# Antibody substitutions against a helix-turn-helix protein

The target is a helix-turn-helix domain-containing protein from Escherichia.

Target sequence: LNLLSIHSESLIKKKLLLENTSFSKLLLDTRMAFAIKLLKQNRPLKQVSKSCGFSSISYFVCLFRQYYNCTPCEYVKHQLSSGK

Starting antibody Fv, numbered sequentially along each chain: VH: DVQLQESGPSLVKPSQTLSLTCSVTGDSITYGYGSWIRKFPGNRLEYMGYVDDEGDTYYNPSLKSRISITRDTSKNQYYLDLNSVTTEDTATYYCANVQDLYWGQGTLVTVSA VL: DIVLTQSPATLSVTPGNSVSLSCRASQSVGNVLHWYQQKSHESPRLLIKFASMLDSGIPSRFSGSGSGTDFTLSINSVETEDFGMYFCQQEETDLHTFGGGTKLEIK

The predicted pose of the binder on its target:
Amino acid sequence: LNLLSIHSESLIKKKLLLENTSFSKLLLDTRMAFAIKLLKQNRPLKQVSKSCGFSSISYFVCLFRQYYNCTPCEYVKHQLSSGK
Amino acid sequence: DVQLQESGPSLVKPSQTLSLTCSVTGDSITYGYGSWIRKFPGNRLEYMGYVDDEGDTYYNPSLKSRISITRDTSKNQYYLDLNSVTTEDTATYYCANVQDLYWGQGTLVTVSA
Amino acid sequence: DIVLTQSPATLSVTPGNSVSLSCRASQSVGNVLHWYQQKSHESPRLLIKFASMLDSGIPSRFSGSGSGTDFTLSINSVETEDFGMYFCQQEETDLHTFGGGTKLEIK
Repeated sequence: LNLLSIHSESLIKKKLLLENTSFSKLLLDTRMAFAIKLLKQNRPLKQVSKSCGFSSISYFVCLFRQYYNCTPCEYVKHQLSSGK
Repeated sequence: DVQLQESGPSLVKPSQTLSLTCSVTGDSITYGYGSWIRKFPGNRLEYMGYVDDEGDTYYNPSLKSRISITRDTSKNQYYLDLNSVTTEDTATYYCANVQDLYWGQGTLVTVSA
Repeated sequence: DIVLTQSPATLSVTPGNSVSLSCRASQSVGNVLHWYQQKSHESPRLLIKFASMLDSGIPSRFSGSGSGTDFTLSINSVETEDFGMYFCQQEETDLHTFGGGTKLEIK
């Protein structure tokens, strides 16, 4: 959060707790929904990760797996099997 | 379950090219990154590089003039070529997928005359 | 290159006691730091990913903490199967790097 980096960490944490995980959840929901959209367009994993704002592909895959209970590769493989 | 398995010669002569294959089962490499790591005698680990899901590569600068990492998505395999080897290239070589943090079992390659 | 410095190089401990292993990065790696255990003649075993996430099947006596440049692997109540080499790895940059390792041995 570059805009918030100029504030004290303690103040930022308190504000996030009050208005709360809804911003962090909204950001995560948006990133994960965009990931699905790009994967359905058969975009390379590198492009999907970067377009969703992740610099680490392993971190992107980890979060995707936590969110959807499958990896991006498993998702695409399942989509191709279902669509055949 | 994803599995990676290295294969290739265990003995290579100096000045030759070391060529290894990583066979991947349980998932398609089309949507992943493959990488090579080696462990020297004395337990030092060195990252060699990766090939991404578009076929583009990144190489450790210390190896850039000698290394080639490629893939064949139809065979679901990654490849390592290391040119002009010396005894200092003796190591256990591992392939790994970057995105899932899985490692193969490793294969010891000895470079000796 | 991001240099990962692990300390101590060797840590002697009596089973049942707790220990902490340090990994320090020469520049920030965010949370993209992993901990592995490696025993002789085996592949590295992932313990902790992304600084603090326990990998599946790893005993809960293992935990990780830290972010940025300072990272700690903690083992509560060390068991005899825990002796061996531990190393950290960063993946924040394209040139992934590894620490030199900490040997955990019986006191």

All structures and binding changes described here are a computational model's predictions, not experimental observations.

1. What happens when light-chain F50->L is made in the starting design, the first template? The modelled interface deteriorates sharply, and the template is kept. Light-chain F50, in CDR-L2, lies against S58, Y59 and C62 on a target helix. With leucine there, the antibody can no longer be placed reliably on the target. Leucine is still hydrophobic, but it is smaller and branched, so this patch probably depends on the broad, flat face of the ring.

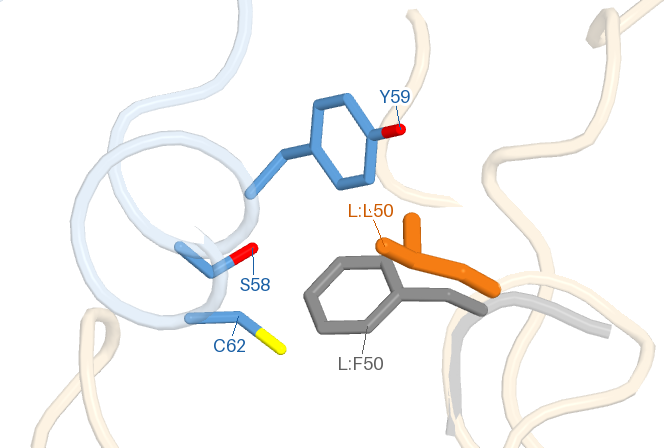
Light-chain F50->L laid onto the template's pose, with the old side chain in gray, the new one in orange and target S58, Y59 and C62 in blue. Here and below, any dashes link polar atoms that lie close in one sampled model; some don't hold up in repeat predictions, and the text doesn't count them.

2. How does light-chain F50->K compare with the template? It is predicted to weaken binding greatly and is dropped. The ring's contacts with target S58, Y59 and C62 again give way to an uncertain binding mode. Lysine has reach, but it puts a flexible chain and a positive charge on an uncharged patch. Since leucine fares badly too, the missing ring is a likelier common cause than the charge.

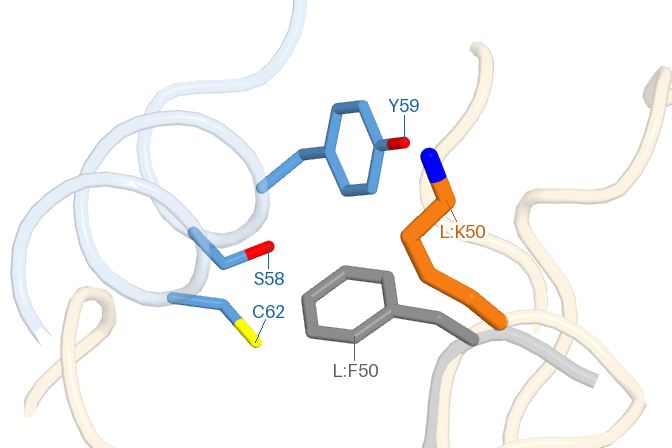
Light-chain F50->K laid onto the template's pose, beside target S58, Y59 and C62.

3. What is the effect of heavy-chain D52->E? This variant comes out far behind in the prediction, so aspartate stays. Heavy-chain D52, in CDR-H2, rests against target K46 and forms a salt bridge with it. Glutamate keeps the charge and adds only a methylene, yet the model finds no dependable arrangement for the complex. The site appears to need its carboxylate at a particular distance from the backbone.

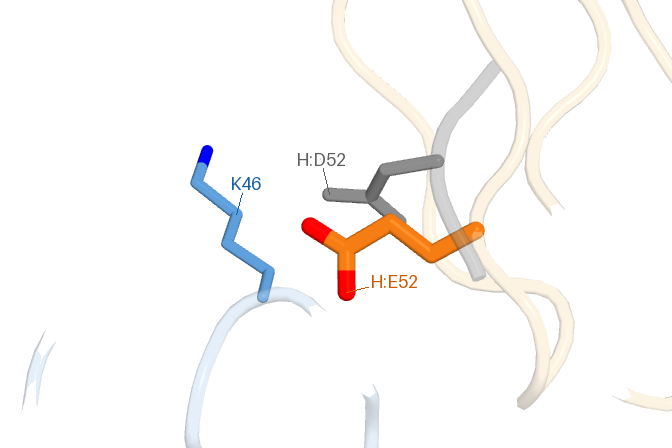
Heavy-chain D52->E with target K46.

4. How does heavy-chain Y33->W fare? The modelled interface improves, and the variant becomes the template. In CDR-H1, tryptophan lies against target K46 and I57, just as tyrosine does. Nearby, heavy-chain Q99 gains contact with target I57, while heavy-chain D53 loses its contact with target P44. The larger indole plausibly covers more of the isoleucine and of the lysine's hydrocarbon stem, giving a closer fit to the same partners.

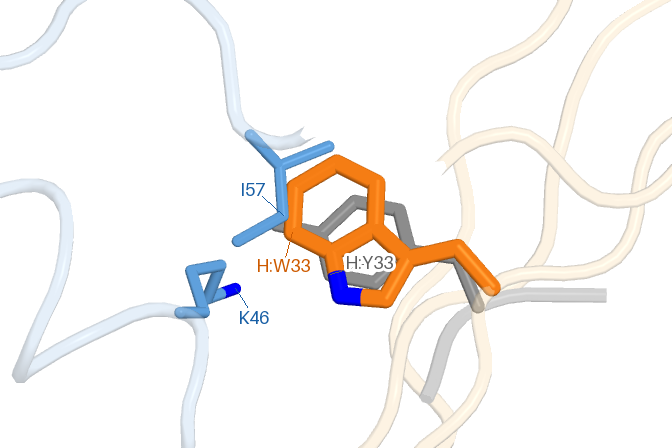
Heavy-chain Y33->W with target K46 and I57.

5. With tryptophan in place, what does heavy-chain E54->D do? Predicted binding is essentially unchanged, and the template stands. The CDR-H2 glutamate touches target P44, forms a salt bridge with K46 and hydrogen-bonds to Q47. The shorter aspartate retains only the P44 contact. Those polar links therefore seem to add little, perhaps because other CDR-H2 acids already pair with the lysine.

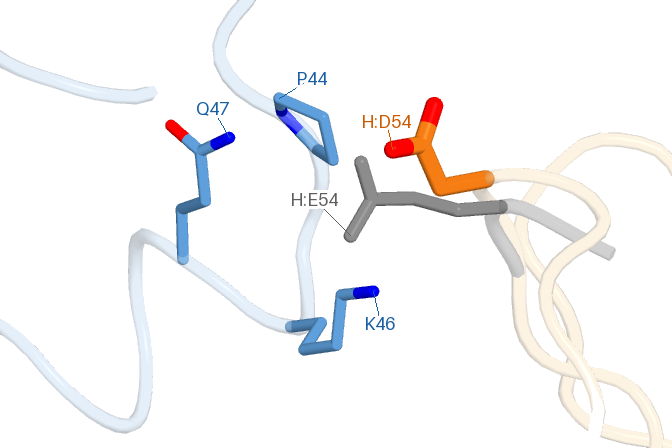
Heavy-chain E54->D with target P44, K46 and Q47.

6. What follows from heavy-chain V98->S? The prediction puts it far behind the template, and it is discarded. Heavy-chain V98, in CDR-H3, only grazes target I57 and S58, yet with serine the complex has no well-defined pose. Such light contact does not explain so large a loss. The branched, nonpolar valine may support the short CDR-H3 loop or exclude water beside I57, jobs that a small polar residue would do poorly.

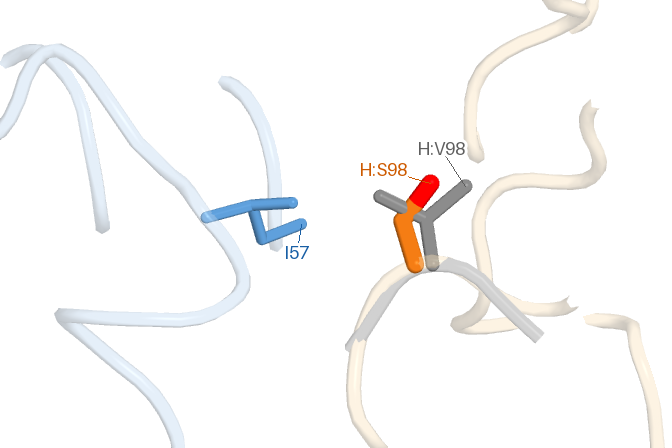
Heavy-chain V98->S with target I57.

7. What does the pair heavy-chain Y31->F/light-chain F50->Y do? Together they are predicted to weaken binding severely, and neither is carried forward. In the template, heavy-chain Y31 of CDR-H1 sits against target C73 and V76, while light-chain F50 covers S58, Y59 and C62. One ring loses a hydroxyl, the other gains one, and the variant's placement becomes unreliable. The earlier sensitivity of light-chain position 50 makes its new hydroxyl a suspect, but this variant cannot separate the two substitutions.

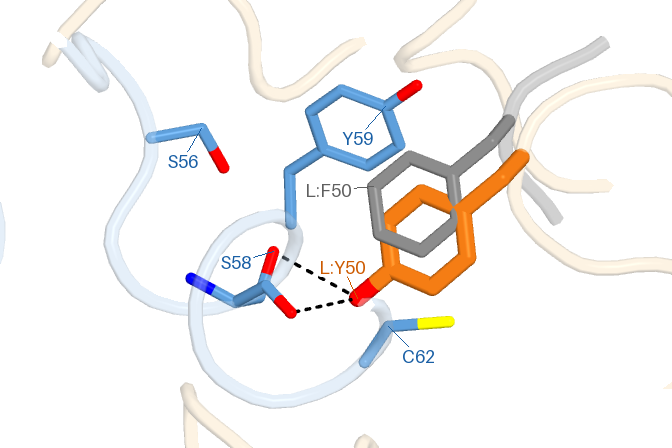
Light-chain F50->Y with target S56, S58, Y59 and C62.

8. Where does heavy-chain D53->S leave the design? The modelled interface deteriorates, and the template is unchanged. This CDR-H2 aspartate touches target L45 and hydrogen-bonds to the backbone of L45 and K46. These residues begin a helix, where exposed backbone NH groups generally welcome a carboxylate. Serine makes no lasting contact with the target. Heavy-chain E54 also loses its hydrogen bond to target Q47, and heavy-chain D56 its salt bridge to target K46, which suggests that D53 helps position the whole loop.

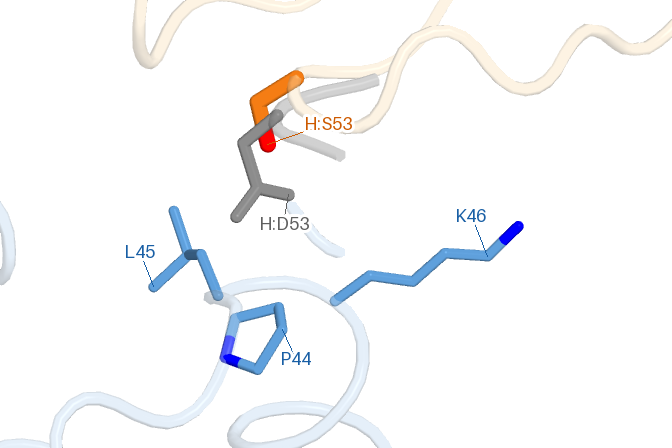
Heavy-chain D53->S with target P44, L45 and K46.

9. What is the result of heavy-chain D52->E/light-chain E92->L? The variant falls far behind in the prediction and is set aside. It alters the aspartate paired with target K46 and also a CDR-L3 glutamate that just brushes target S55. No trustworthy pose emerges. Heavy-chain D52->E alone has a similar effect in variant 3 and could account for this result, so little can be learned about leucine at light-chain position 92.

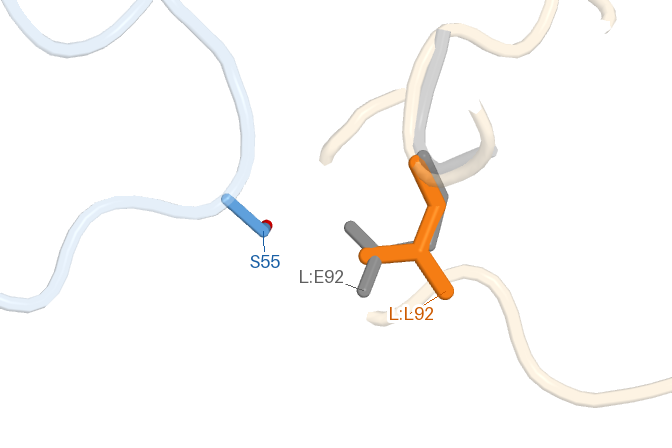
Light-chain E92->L laid onto the template's pose, beside target S55.

10. How does the design respond to light-chain E91->D? The substitution is predicted to strengthen binding, and it joins heavy-chain W33 in the template. The CDR-L3 glutamate hydrogen-bonds to target S58. Aspartate preserves that bond and adds a backbone hydrogen bond with target S56, in the loop just before the helix. Light-chain V32 also comes into contact with target Y59. A shorter acid probably lets the light chain settle closer to this serine-rich stretch.

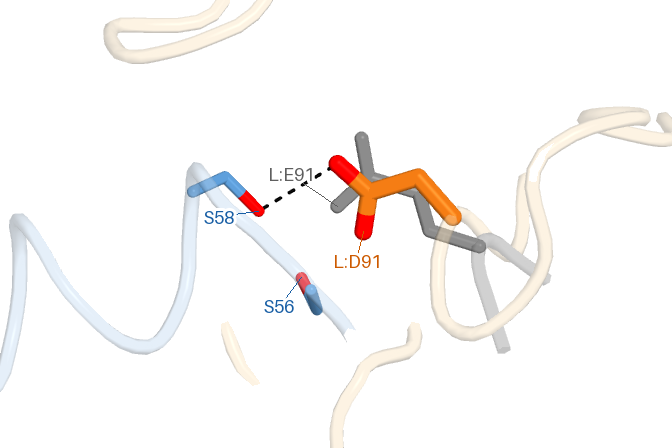
Light-chain E91->D with target S56 and S58.

11. What about heavy-chain G32->E? It comes out about level in the prediction, so glycine is retained. This CDR-H1 glycine has no consistent contact with the target, and glutamate only skims target C73. Heavy-chain Y31 gains contact with target K77, but the links from heavy-chain E54 to target Q47 and from heavy-chain D56 to target K46 disappear. The changes may offset one another, or each may simply matter little.

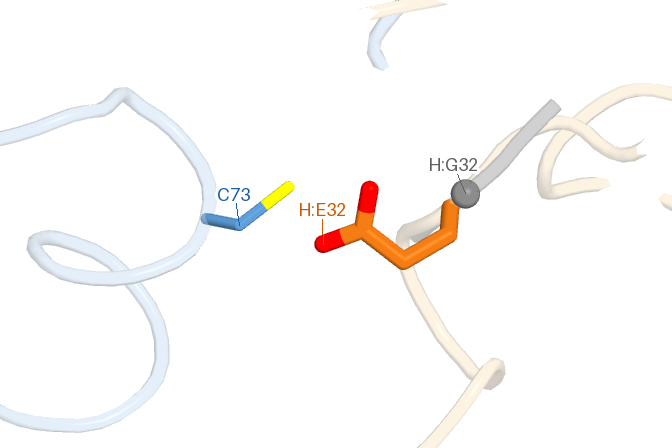
Heavy-chain G32->E with target C73.

12. How does heavy-chain W33->Y/Q99->P perform? The modelled interface deteriorates drastically, and the template keeps both its residues. There, heavy-chain W33 meets target K46 and I57, and heavy-chain Q99 of CDR-H3 lies along target I57 and V61. The variant cannot be positioned with any assurance. Tyrosine shrinks the aromatic surface, while proline shortens the side chain, removes a backbone NH and constrains the loop. This pair alone does not show how the loss is divided.

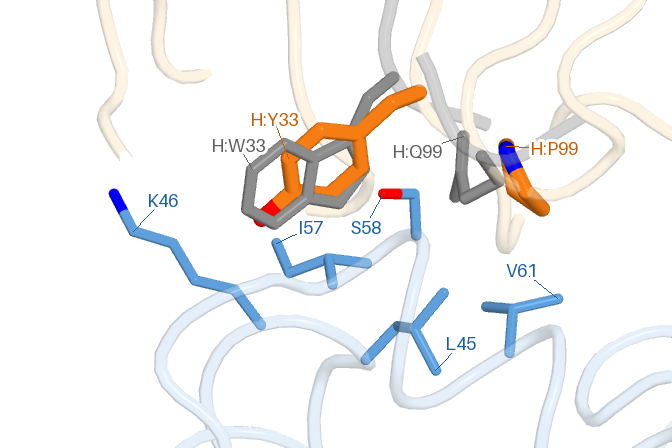
Heavy-chain W33->Y/Q99->P with target L45, K46, I57, S58 and V61.

13. And heavy-chain W33->Y by itself? It is predicted to weaken binding, though less severely than the pair, and tryptophan stays. Tyrosine still touches target K46 and I57, so the list of partners does not explain the difference. The result mirrors variant 4 and supports the idea that the larger ring covers them better. Because the pose survives here, proline at heavy-chain position 99 is the likely reason for its collapse in variant 12.

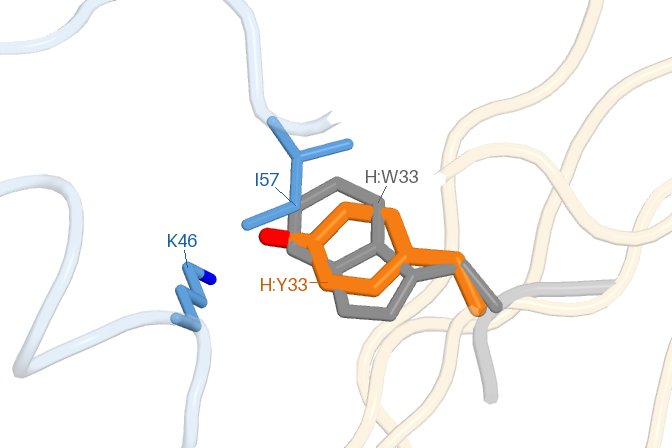
Heavy-chain W33->Y with target K46 and I57.

14. What comes of heavy-chain Y31->L/E54->D? This variant comes out ahead in the prediction, and both substitutions enter the template. Leucine takes over the tyrosine's contacts with target C73 and V76. Aspartate stays against target P44 but lacks the glutamate's hydrogen bond to Q47. A compact aliphatic side chain may fit the small, nonpolar cysteine and valine better than a phenol does. The neutral result for E54->D in variant 5 points toward leucine as the source of the gain, but that comparison uses an earlier template, so the credit belongs to the pair.

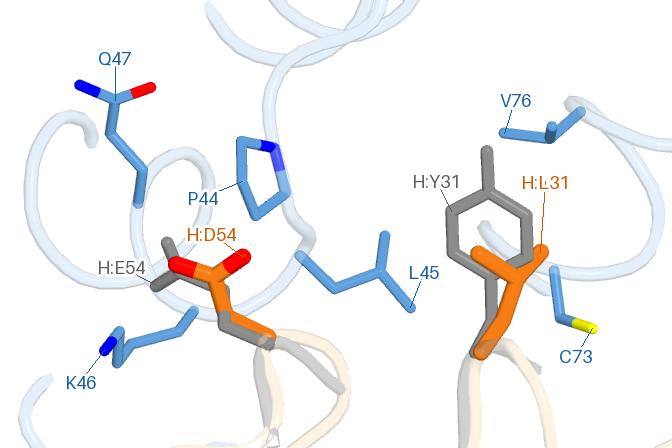
Heavy-chain Y31->L/E54->D with target P44, L45, K46, Q47, C73 and V76.

15. What does heavy-chain D54->A/Q99->N change? The prediction places it behind the template, and it is not adopted. Alanine still touches target P44, as aspartate does, but removes a negative charge near K46. Glutamine lies against target I57 and V61, whereas asparagine makes only glancing contact with L45, I57, S58 and V61. The shorter amide may be unable to reach across this hydrophobic surface, although the lost charge could also contribute.

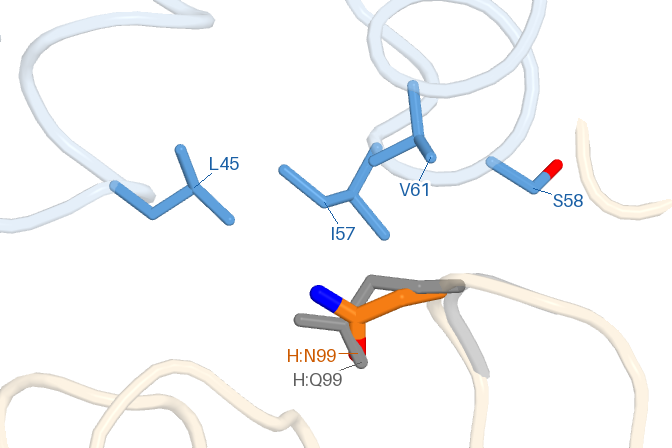
Heavy-chain Q99->N with target L45, I57, S58 and V61.

16. What happens with light-chain D91->H? A large weakening of binding is predicted, and aspartate is kept. The template's hydrogen bonds with target S56 and S58 give way to a poorly determined complex. Histidine can form hydrogen bonds, but its ring is bulkier and carries no negative charge. Both acids tried here hold a pose, so the site probably favors a carboxylate and may have little room for a ring.

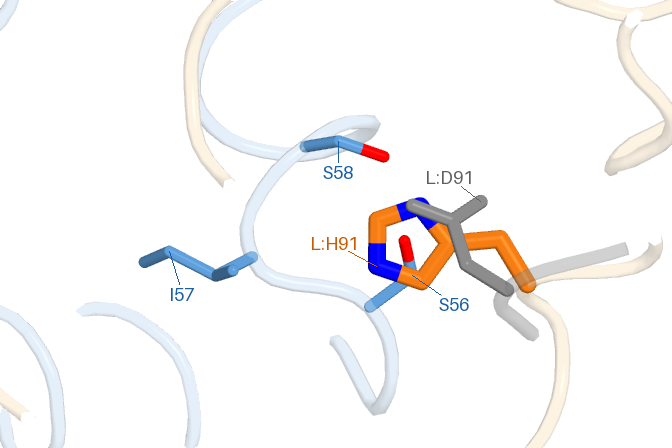
Light-chain D91->H laid onto the template's pose, beside target S56, I57 and S58.

17. How does heavy-chain D54->E/light-chain D91->N compare? The modelled interface deteriorates markedly, and the template remains. The variant lengthens the acid beside target P44 and neutralizes the one bonded to target S56 and S58, leaving no convincing pose. Earlier templates tolerate glutamate at heavy-chain position 54, so suspicion falls on the asparagine, although it is not tested alone. It matches aspartate in size but swaps a charged oxygen for a hydrogen-bond donor, which fits a need for a carboxylate here.

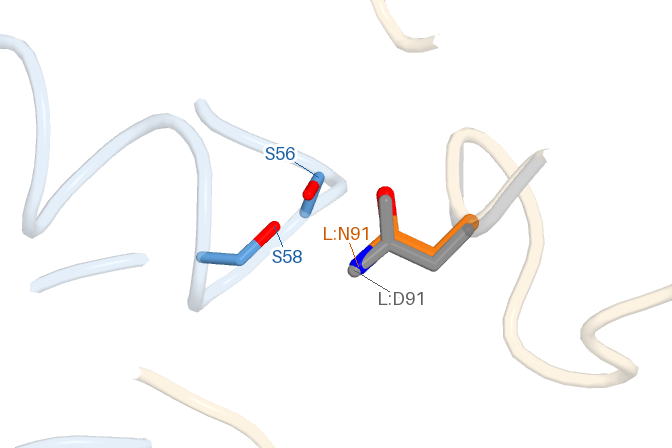
Light-chain D91->N laid onto the template's pose, beside target S56 and S58.

The best design overall is variant 14, which carries heavy-chain Y31->L/Y33->W/E54->D and light-chain E91->D. It comes out far ahead of the starting design in the prediction, though its modelled interface is only moderately certain.

Final sequence: VH: DVQLQESGPSLVKPSQTLSLTCSVTGDSITLGWGSWIRKFPGNRLEYMGYVDDDGDTYYNPSLKSRISITRDTSKNQYYLDLNSVTTEDTATYYCANVQDLYWGQGTLVTVSA VL: DIVLTQSPATLSVTPGNSVSLSCRASQSVGNVLHWYQQKSHESPRLLIKFASMLDSGIPSRFSGSGSGTDFTLSINSVETEDFGMYFCQQDETDLHTFGGGTKLEIK

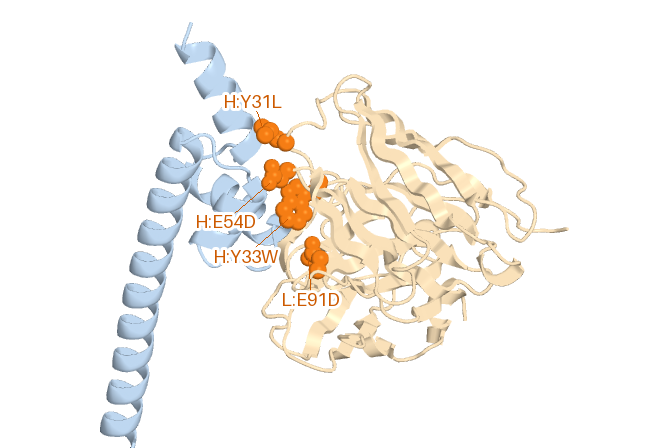
The final complex, with the target in pale blue, the antibody in pale orange and the side chains that differ from the start as orange spheres.

Around target L45 and K46, the predictions favor short acids: heavy-chain D52 to pair with the lysine and D53 to bond to the helix backbone. Heavy-chain D56 adds a further salt bridge, and position 54 accepts either acid. Around target I57 and V61, they favor close nonpolar contact, with tryptophan at heavy-chain 33, valine at 98 and the full length of glutamine at 99. Leucine at heavy-chain 31 appears to suit target C73 and V76, although it is tested only in a pair.

In the light chain, the predictions favor phenylalanine at 50 against target S58, Y59 and C62, and aspartate at 91 to hydrogen-bond with S56 and S58. The final model also has light-chain N31 and V32 against target Y59, light-chain E92 bonded to target S55 and heavy-chain D27 paired with target K77, but no variant isolates their value.

The predictions argue against losing the ring at light-chain 50 or the carboxylate at light-chain 91. In the heavy chain, they argue against lengthening D52, putting serine at 53 or 98, shrinking W33 and, by inference, placing proline at 99. At the central positions, the model favors side chains of the right length and shape, and matching charge or hydrophobicity alone is not enough.